Minibinder design against a Quadrisphaera setariae photolyase/cryptochrome domain protein

The target was the photolyase/cryptochrome alpha/beta domain-containing protein from Quadrisphaera setariae.

Target sequence: MRALGAAPTIAGVPRVVWLREDLHLSGNAAVGAAVAGAVADGDGRVVVLVPVEDERWASLPPQERARRLAVLRDLDDKVDGQLLFQHGDPAVVVPPVVRAAGATHVHVLGTGRPDDVATEEAVRSALDVPLVVHSDDDERGDRRDDALAALGRATFWMPVACHGYPAAP

Starting binder: MKVEYTQEEVDNIMENFQIRLKFFLEEAKLNGKIVKKKDLIKEFEKFLERLHFRYSEEFRKELEKRVEEYIEEVLK

In silico complex, binder last:
């Protein structure tokens, strides 16, 4: 049995989840890992970051943009309105968010596609903390229910100030 | 220290709201809805009500100033 309060425990150390095309919480290995780590490390704080590249967004067919807007609205509701959008290249966007949050890990769902791998490497090179790349193959079928239950222990937030959250509900 | 937020934190939140507003406007356009200044102000108020952090009146006033300027620009 490990000693209670063993160093170097840092209460309230948050995790960042970097979402790309995987705009969902349930069944998302990166989200599940971020929540589990945040709960294990402290108060369960998780930043859910969605980089938005204007040119890529504008290039989508109107029907696809409409679909993504609906998905993003649903996602935002599930994180109590705390979804964090940032404009730009992930390699430029992710590191400042990590620093503002005081996060110790960044989690992303990998796709294996060469362009996505290249982006992951650019982000990793710009980070002072680990980028953990996950795969959907890492989850068993029944763990979706467990992951959803774990989400109830998470506190989603935007890293505006690392001081003082509102009083717990 | 008396500062409860950094300029970078304000910039991050402002950028987040700007993107949210762009999405709101795009959705309204898709639905053929006319958007007025009061609708955008309501979106900002909803955004503030959902923030999970304490903020000073100074922070709120700075954000309100930037948001009003942005809304005016968008509605031109």
């Amino acid at each position: 049995m490990r000693a209670l309060g063993a160093a170097p425990t840092i209460a309230g150390v948050p995790r960042v989840v970097w979402l790309r095309e995987d705009l969902h919480l349930s069944g998302n290995a990166a989200v599940g890992a971020a929540v589990a780590g945040a709960v294990a490390d402290g108060d369960g704080r998780v930043v859910v970051l969605v980089p938005v590249e204007d040119e890529r967004w504008a290039s989508l067919p109107p029907q696809e943009r409409a679909r993504r807007l609906a998905v993003l609205r649903d996602l935002d509701d599930k994180v109590d309105g705390q979804l964090l959008f940032q404009h730009g290249d992930p390699a430029v966007v992710v590191p400042p968010v990590v620093r503002a949050a005081g996060a110790t890990h960044v989690h992303v769902l990998g796709t294996g596609r060469p362009d996505d791998v290249a982006t992951e490497e650019a982000v990793r090179s710009a980070l002072d903390v680990p980028l953990v790349v996950h795969s959907d193959d890492d989850e068993r079928g029944d763990r979706r229910d467990d992951a959803l239950a774990a989400l109830g222990r998470a506190t989603f937030w935007m890293p505006v100030a690392c001081h003082g959250y509102p009083a717990a509900p | 220290m008396k500062v409860e937020y950094t300029q970078e934190e304000v910039d991050n939140i402002m950028e987040n709201f700007q993107i949210r507003l762009k999405f709101f406007l795009e959705e309204a356009k898709l639905n053929g809805k006319i958007v007025k200044k009061k609708d955008l102000i309501k979106e900002f108020e909803k955004f503030l009500e959902r923030l999970h952090f304490r903020y000073s009146e100074e922070f709120r006033k700075e954000l309100e100033k930037r948001v009003e300027e942005y809304i005016e620009e968008v509605l031109k």

Binding was never measured, and all structures and outcomes here came from computational prediction.

Round 1 tried R20->A + L51->I. Binder R20 formed a salt bridge with target D76, hydrogen-bonded to the G81 and L83 backbones and lay against F85, while L51 only grazed Q82 and M158. Carrying these replacements, the binder was predicted to interact far more weakly than the starting design, which remained the working design. It had no reliable placement on the target. Alanine cannot supply arginine's charge or hydrogen bonds, making R20 the likelier cause.

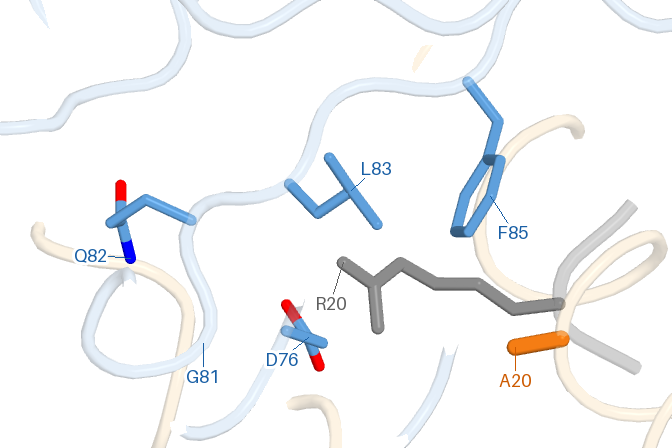
R20->A near target D76, G81, L83 and F85, with the old side chain gray, the new one orange and the target's residues blue. These views use one predicted model apiece and draw its polar contacts as dashes; the text counts only contacts that most of the models share.

Round 2 considered E4->L + I13->M + I19->L. Binder E4 brushed target H163, I13 rested on M158 and V160, and I19 on F85, Q86 and H87. Relative to the working design, predicted affinity was lowered, and the set was dropped. L4 grazed target C162 and L19 added V52, but M13 kept only V160. Losing the M158 contact may have outweighed the gain.

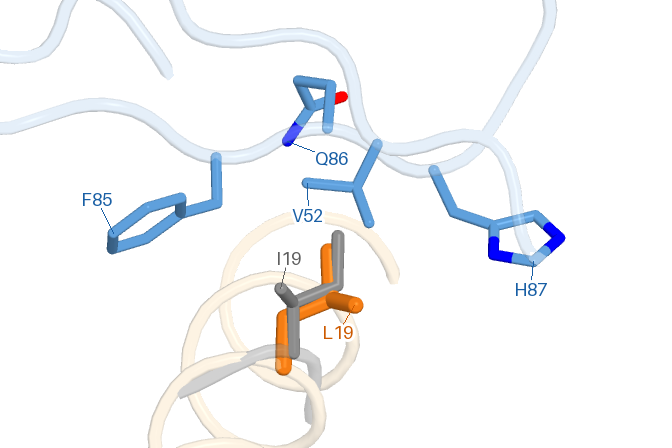
I19->L beside target V52, F85, Q86 and H87.

Round 3 made E4->D + E26->V. Binder E4 lay marginally against target H163, whereas E26 hydrogen-bonded to W57, contacted W57 and L69 and paired with R65. Following these replacements, the binder was predicted to bind more weakly, so neither was kept. D4 grazed target A161, V26 retained only L69, and binder F23 lost V52. The probable cost was valine's inability to form either polar bond.

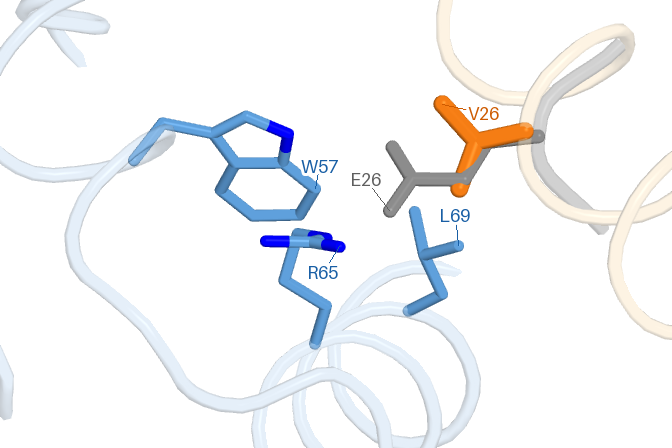
E26->V with target W57, R65 and L69.

Round 4 combined I19->L + F23->I + E26->W. Binder I19 covered target F85 to H87, F23 sat among V52, W57, L69, L72 and F85, and E26 bonded to W57 and R65. With these engineered in, the target was expected to find the binder a far looser partner, and they were discarded. No dependable complex emerged. Isoleucine probably underfilled the hydrophobic pocket, while tryptophan removed the charge facing R65.

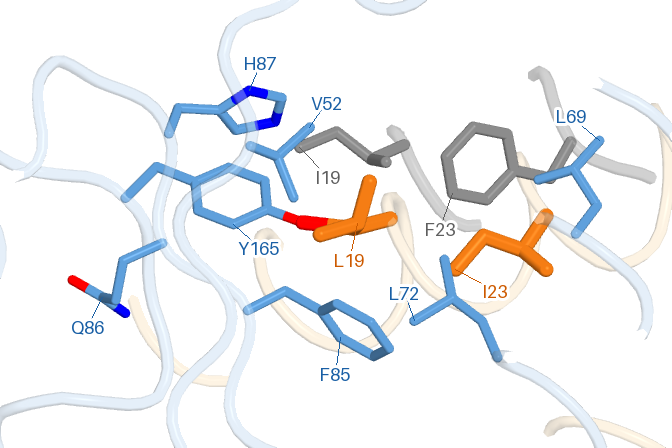
F23->I + I19->L among target V52, L69, L72, F85, Q86 and H87.

Round 5 tested I19->A + E27->Q. Binder I19 lay along the target's F85 to H87 strand, and E27 formed a salt bridge with R73. With the pair in place, modelled engagement was far worse than for the working design, which stood. The binding position became uncertain. Alanine offers little packing surface and glutamine is neutral, so either could have contributed.

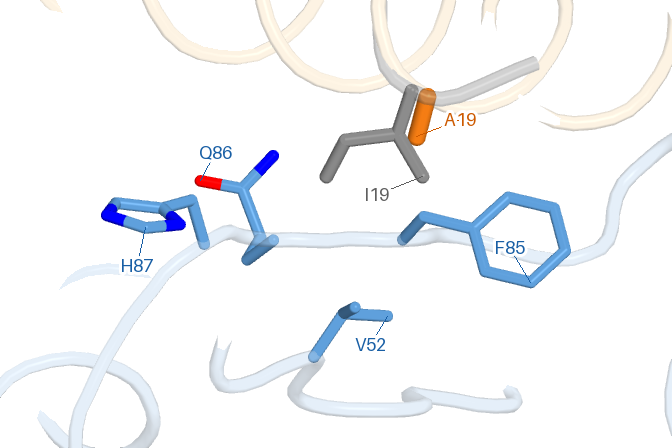
I19->A, overlaid on the earlier pose, with target V52, F85, Q86 and H87.

Round 6 introduced F23->H + L51->I + F53->L. Binder F23 occupied the target's pocket by W57 and F85, L51 skimmed Q82 and M158, and F53 leaned on V160. Carrying all three, the binder formed a far weaker predicted interaction than the working design and was set aside. Its placement was unreliable. Histidine is aromatic but smaller and more polar than phenylalanine, plausibly a poor match for that pocket.

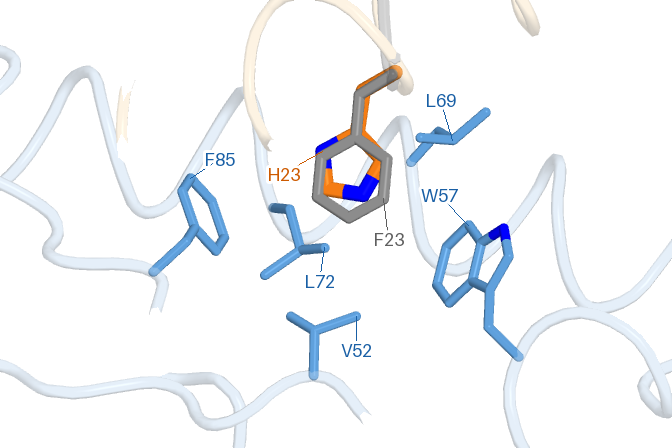
F23->H, overlaid on the earlier pose, among target V52, W57, L69, L72 and F85.

Round 7 considered E4->Y + E9->G + E27->K. Binder E4 brushed target H163, E9 contacted V160, and E27 paired with R73. Computed affinity fell far below that of the working design, and nothing was retained. No trustworthy arrangement was found. Lysine would set a positive charge against R73, and glycine may have loosened the binder's first helix.

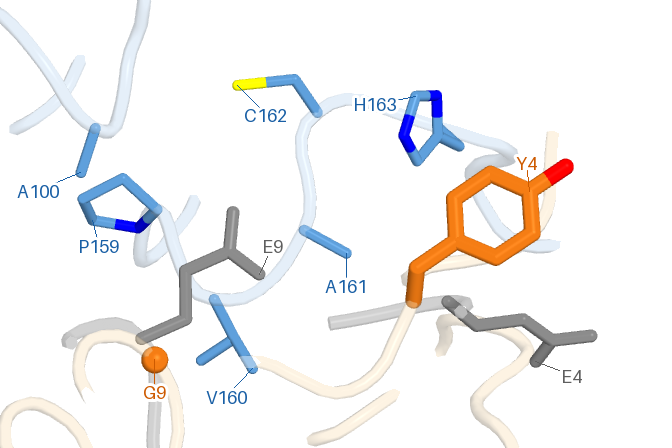
E9->G + E4->Y, overlaid on the earlier pose, near target V160, A161, C162 and H163.

Round 8 made E26->K + L30->F. Binder E26 bonded to target W57 and R65, and L30 rested on A66. Following these replacements, predicted binding was much weaker, and both were rejected. The binder had no settled position. Repulsion between lysine and R65 was a likely reason, though the larger ring might also have crowded A66.

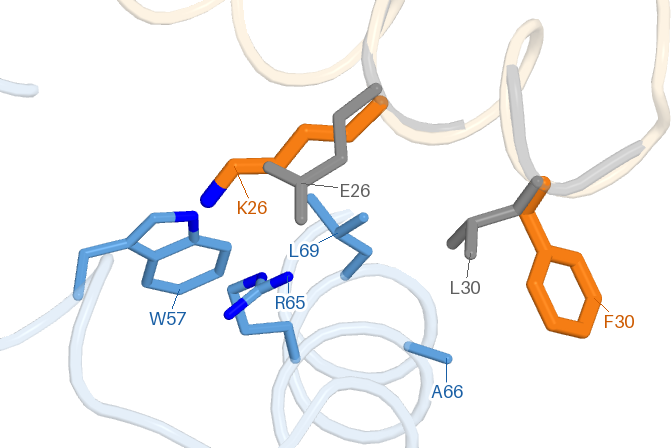
E26->K + L30->F, overlaid on the earlier pose, facing target W57, R65, A66 and L69.

Round 9 tried E15->Q + F23->N + L51->V. Binder E15 contacted target Q86 and H87 and hydrogen-bonded to the H87 backbone, F23 filled the hydrophobic pocket, and L51 grazed Q82 and M158. The target was predicted to find this variant a much looser partner, so the working design stayed. The complex could not be modelled with confidence. Small, polar asparagine in the pocket seemed the most disruptive of the three.

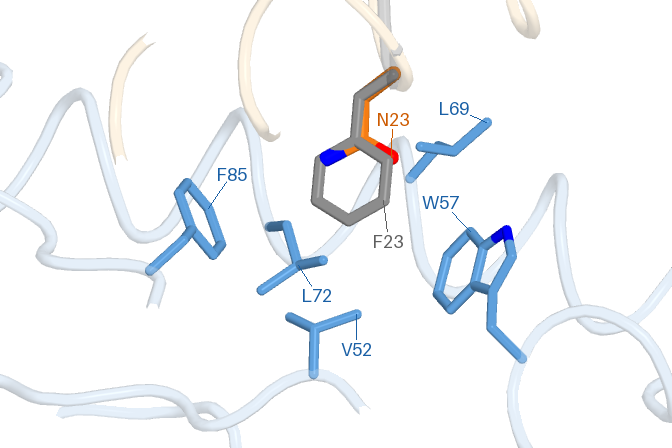
F23->N, overlaid on the earlier pose, among target V52, W57, L69, L72 and F85.

Round 10 paired E8->N + R20->H. Binder E8 had no lasting contact, while R20 linked target D76 with the G81 and L83 backbones. With these in place, predicted engagement was far worse than for the working design, and they were dropped. No reliable binding mode remained. Histidine, short and mostly uncharged, probably could not reproduce arginine's network.

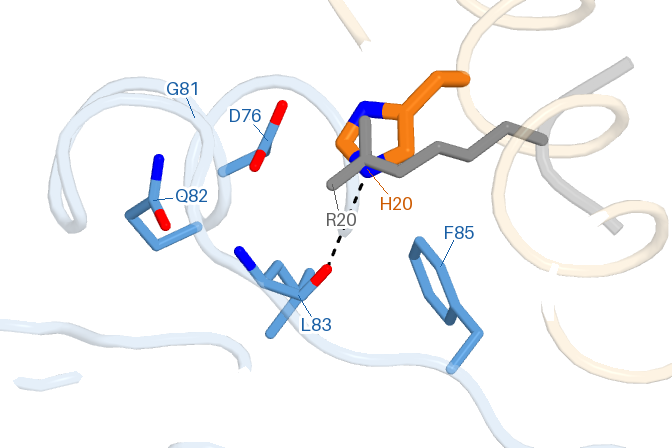
R20->H near target D76, G81, L83 and F85.

Round 11 tested R20->W + F23->I. Binder R20 paired with target D76, F23 sat in the pocket, and both touched F85. Carrying the pair, the binder had a far weaker computed interaction than the working design and was not kept. Its position was again uncertain. Tryptophan offers bulk without charge, and isoleucine lacks a broad ring, so two anchors were probably compromised together.

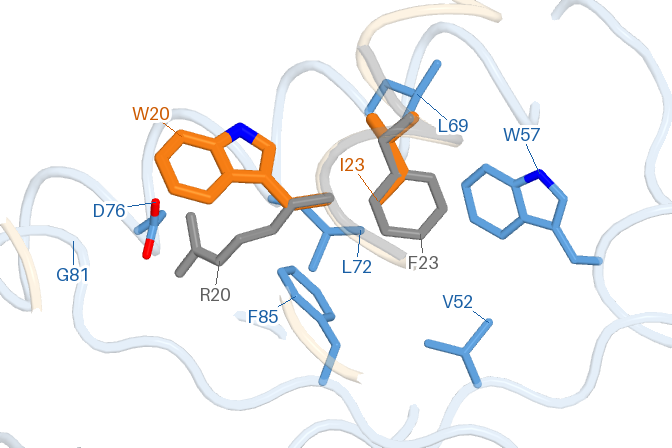
R20->W + F23->I, overlaid on the earlier pose, with target W57, L72, D76, G81 and F85.

Round 12 considered E15->H + E27->H. Binder E15 hydrogen-bonded to the target's H87 backbone, and E27 paired with R73. Relative to the working design, predicted affinity was greatly lowered, and both were discarded. The prediction gave no dependable placement. Losing the two carboxylates likely broke polar links at separate points along the helix.

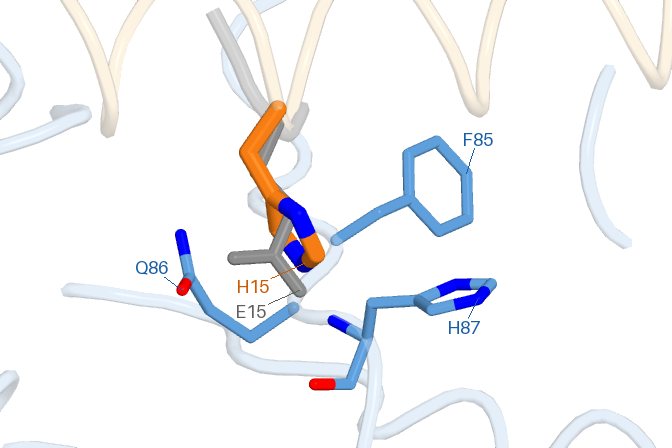
E15->H beside target F85, Q86 and H87.

Round 13 made F23->L + L30->V. Binder F23 touched target V52, W57, L69, L72 and F85, and L30 touched A66. Following these replacements, the binder was expected to bind far more weakly, leaving the working design unchanged. No convincing complex formed. Both side chains stayed hydrophobic but shrank, suggesting that size and shape mattered too.

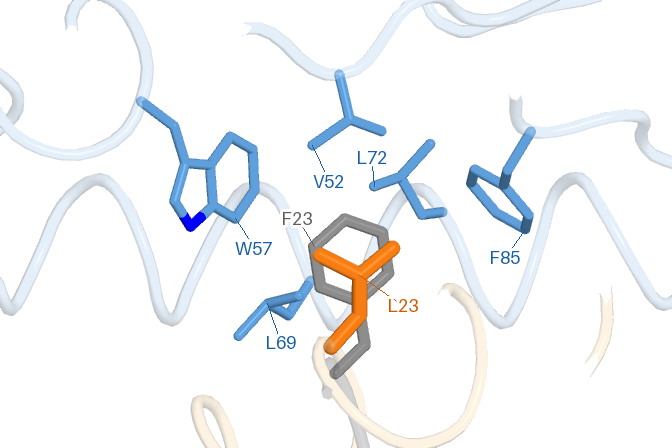
F23->L among target V52, W57, L69, L72 and F85.

Round 14 introduced K22->D + H52->R. Binder K22 made no steady contact, and H52, in a loop, lay against target D80 and Q82 and hydrogen-bonded to the F156 backbone. With these engineered in, the target was predicted to find the binder a tighter partner, and this became the working design. R52 kept those contacts and added a salt bridge with D80, while binder V3 reached H163. D22 stayed off the target, so the new charge pair was the likelier source of the gain.

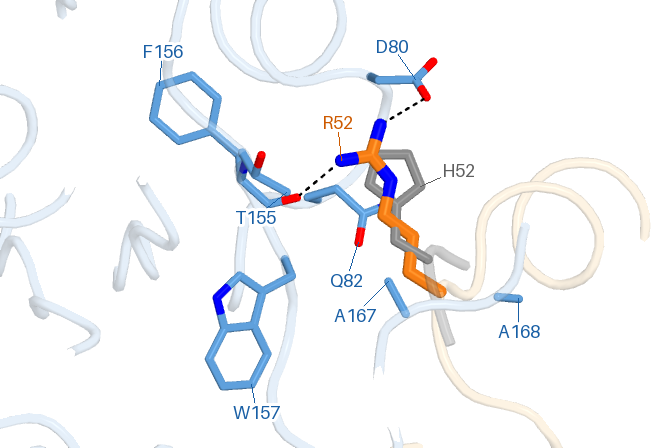
H52->R with target D80, Q82, F156 and W157.

Round 15 tried I19->V + R50->N. Binder I19 now touched target V52 as well as F85 to H87, and R50 hydrogen-bonded to Q82 through its backbone. With the pair in place, modelled engagement was worse than for the working design, and neither was kept. N50 preserved the backbone bond, but V19 lost V52 and Q86, suggesting that valine was too small.

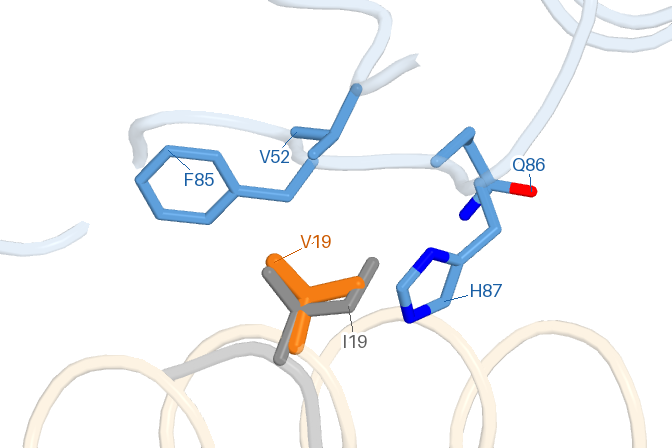
I19->V beside target V52, F85, Q86 and H87.

Round 16 combined E15->L + N16->D + R50->Q. Binder E15 and N16 hydrogen-bonded to the target backbone at H87 and F85, N16 also contacted L84, and R50 bonded to Q82. Carrying these, the binder formed a far weaker predicted interaction than the working design and was set aside. L15 lost steady contact, D16 only grazed F85 and M158, and binder V3 left H163, although Q50 kept its bond and touched G81. The strand probably needed both lost hydrogen bonds: leucine's side chain forms none, and aspartate lacks asparagine's donor group.

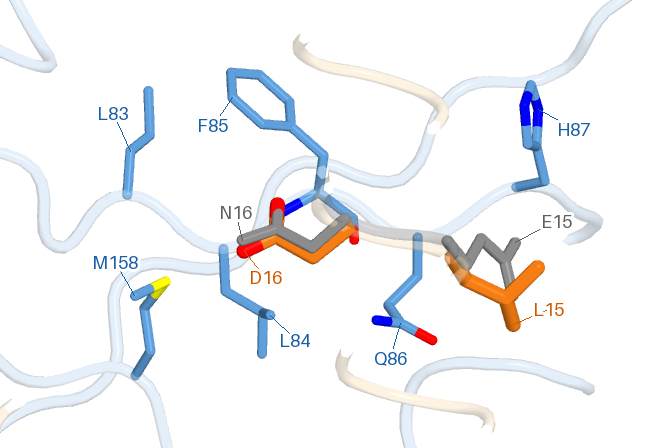
N16->D + E15->L along target L84, F85, Q86 and H87.

Round 17 considered V3->L + N12->I. Binder V3 rested on target H163, and N12 made a backbone hydrogen bond to Q86. Predicted affinity rose far above that of the working design, and both were carried forward. L3 had no steady contact, but I12 kept the bond and packed against L84 and Q86. Elsewhere, binder E8 paired with target R99, E9 hydrogen-bonded to H163, and R52 reached W157. Hydrophobic packing by I12 probably drove the gain, though it was not tested alone.

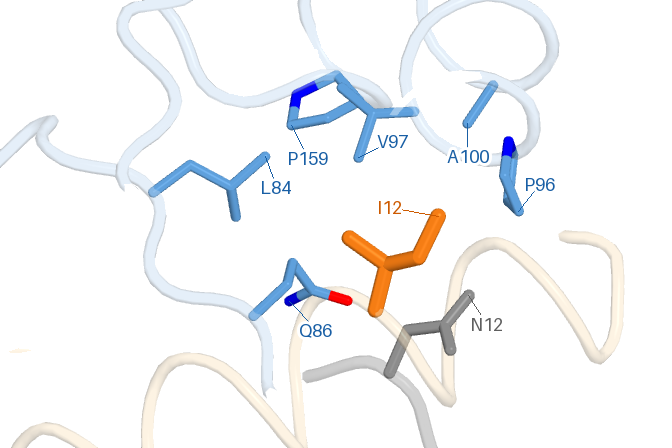
N12->I among target L84, Q86, P96 and V97.

Round 18 made M1->Q + L3->F + F47->S. Binder M1 and L3 had no lasting contacts, and F47 by now only skimmed target M158. Following these replacements, the binder was predicted to bind more strongly and became the working design. Q1 and S47 stayed clear of the target, and F3 grazed Y165. Binder R50 gained a salt bridge with D77, and L51 and R52 made new contacts with Q82, while N16 lost a hydrogen bond to the L83 backbone. The replaced residues' own contacts did not explain the gain, but the region around position 50 may have settled closer.

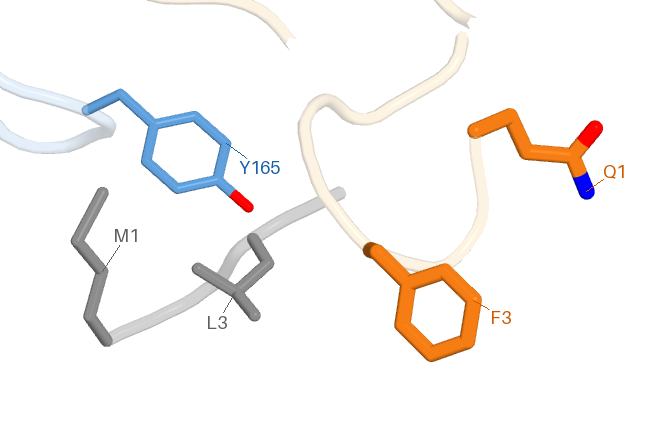
M1->Q + L3->F near target Y165, with the old binder overlaid on the new pose.

The round 18 design was the best overall, with a confidently modelled interface and far stronger predicted binding than the start. It carried M1->Q + V3->F + N12->I + K22->D + F47->S + H52->R.

Final binder: QKFEYTQEEVDIIMENFQIRLDFFLEEAKLNGKIVKKKDLIKEFEKSLERLRFRYSEEFRKELEKRVEEYIEEVLK

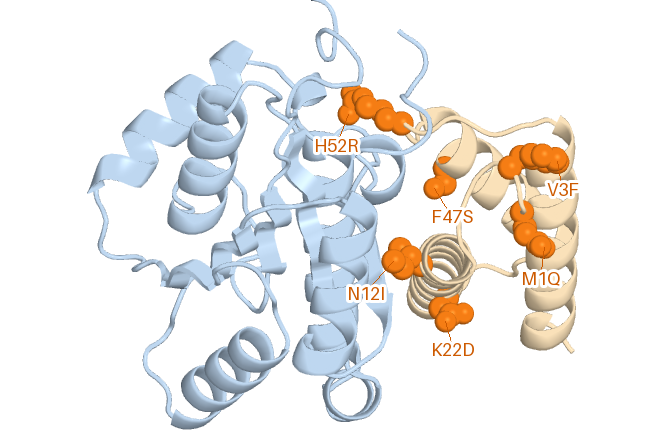
The whole final complex, with the target pale blue, the binder pale orange and side chains that differ from the start as orange spheres.

The predictions favored a first helix anchored by binder R20, bonding to target D76 and the G81 and L83 backbones, and by F23, filling the pocket of V52, W57, L69, L72 and F85. Along the target's L84 to H87 strand they favored hydrogen bonding from E15 and N16 and isoleucine at 12 and 19, with I12 also reaching P96 and V97. Binder acids at 8, 26 and 27 suited target R99, R65 and R73, and arginines at 50 and 52 suited D77 and D80. Binder I13 and F53 covered target V160, and L30 covered A66. Since replacements always came in groups, individual roles remained inferences, but the predictions argued against replacing R20 or F23, shrinking I19, removing the strand's hydrogen bonds, or neutralizing or reversing the charges at 26 and 27.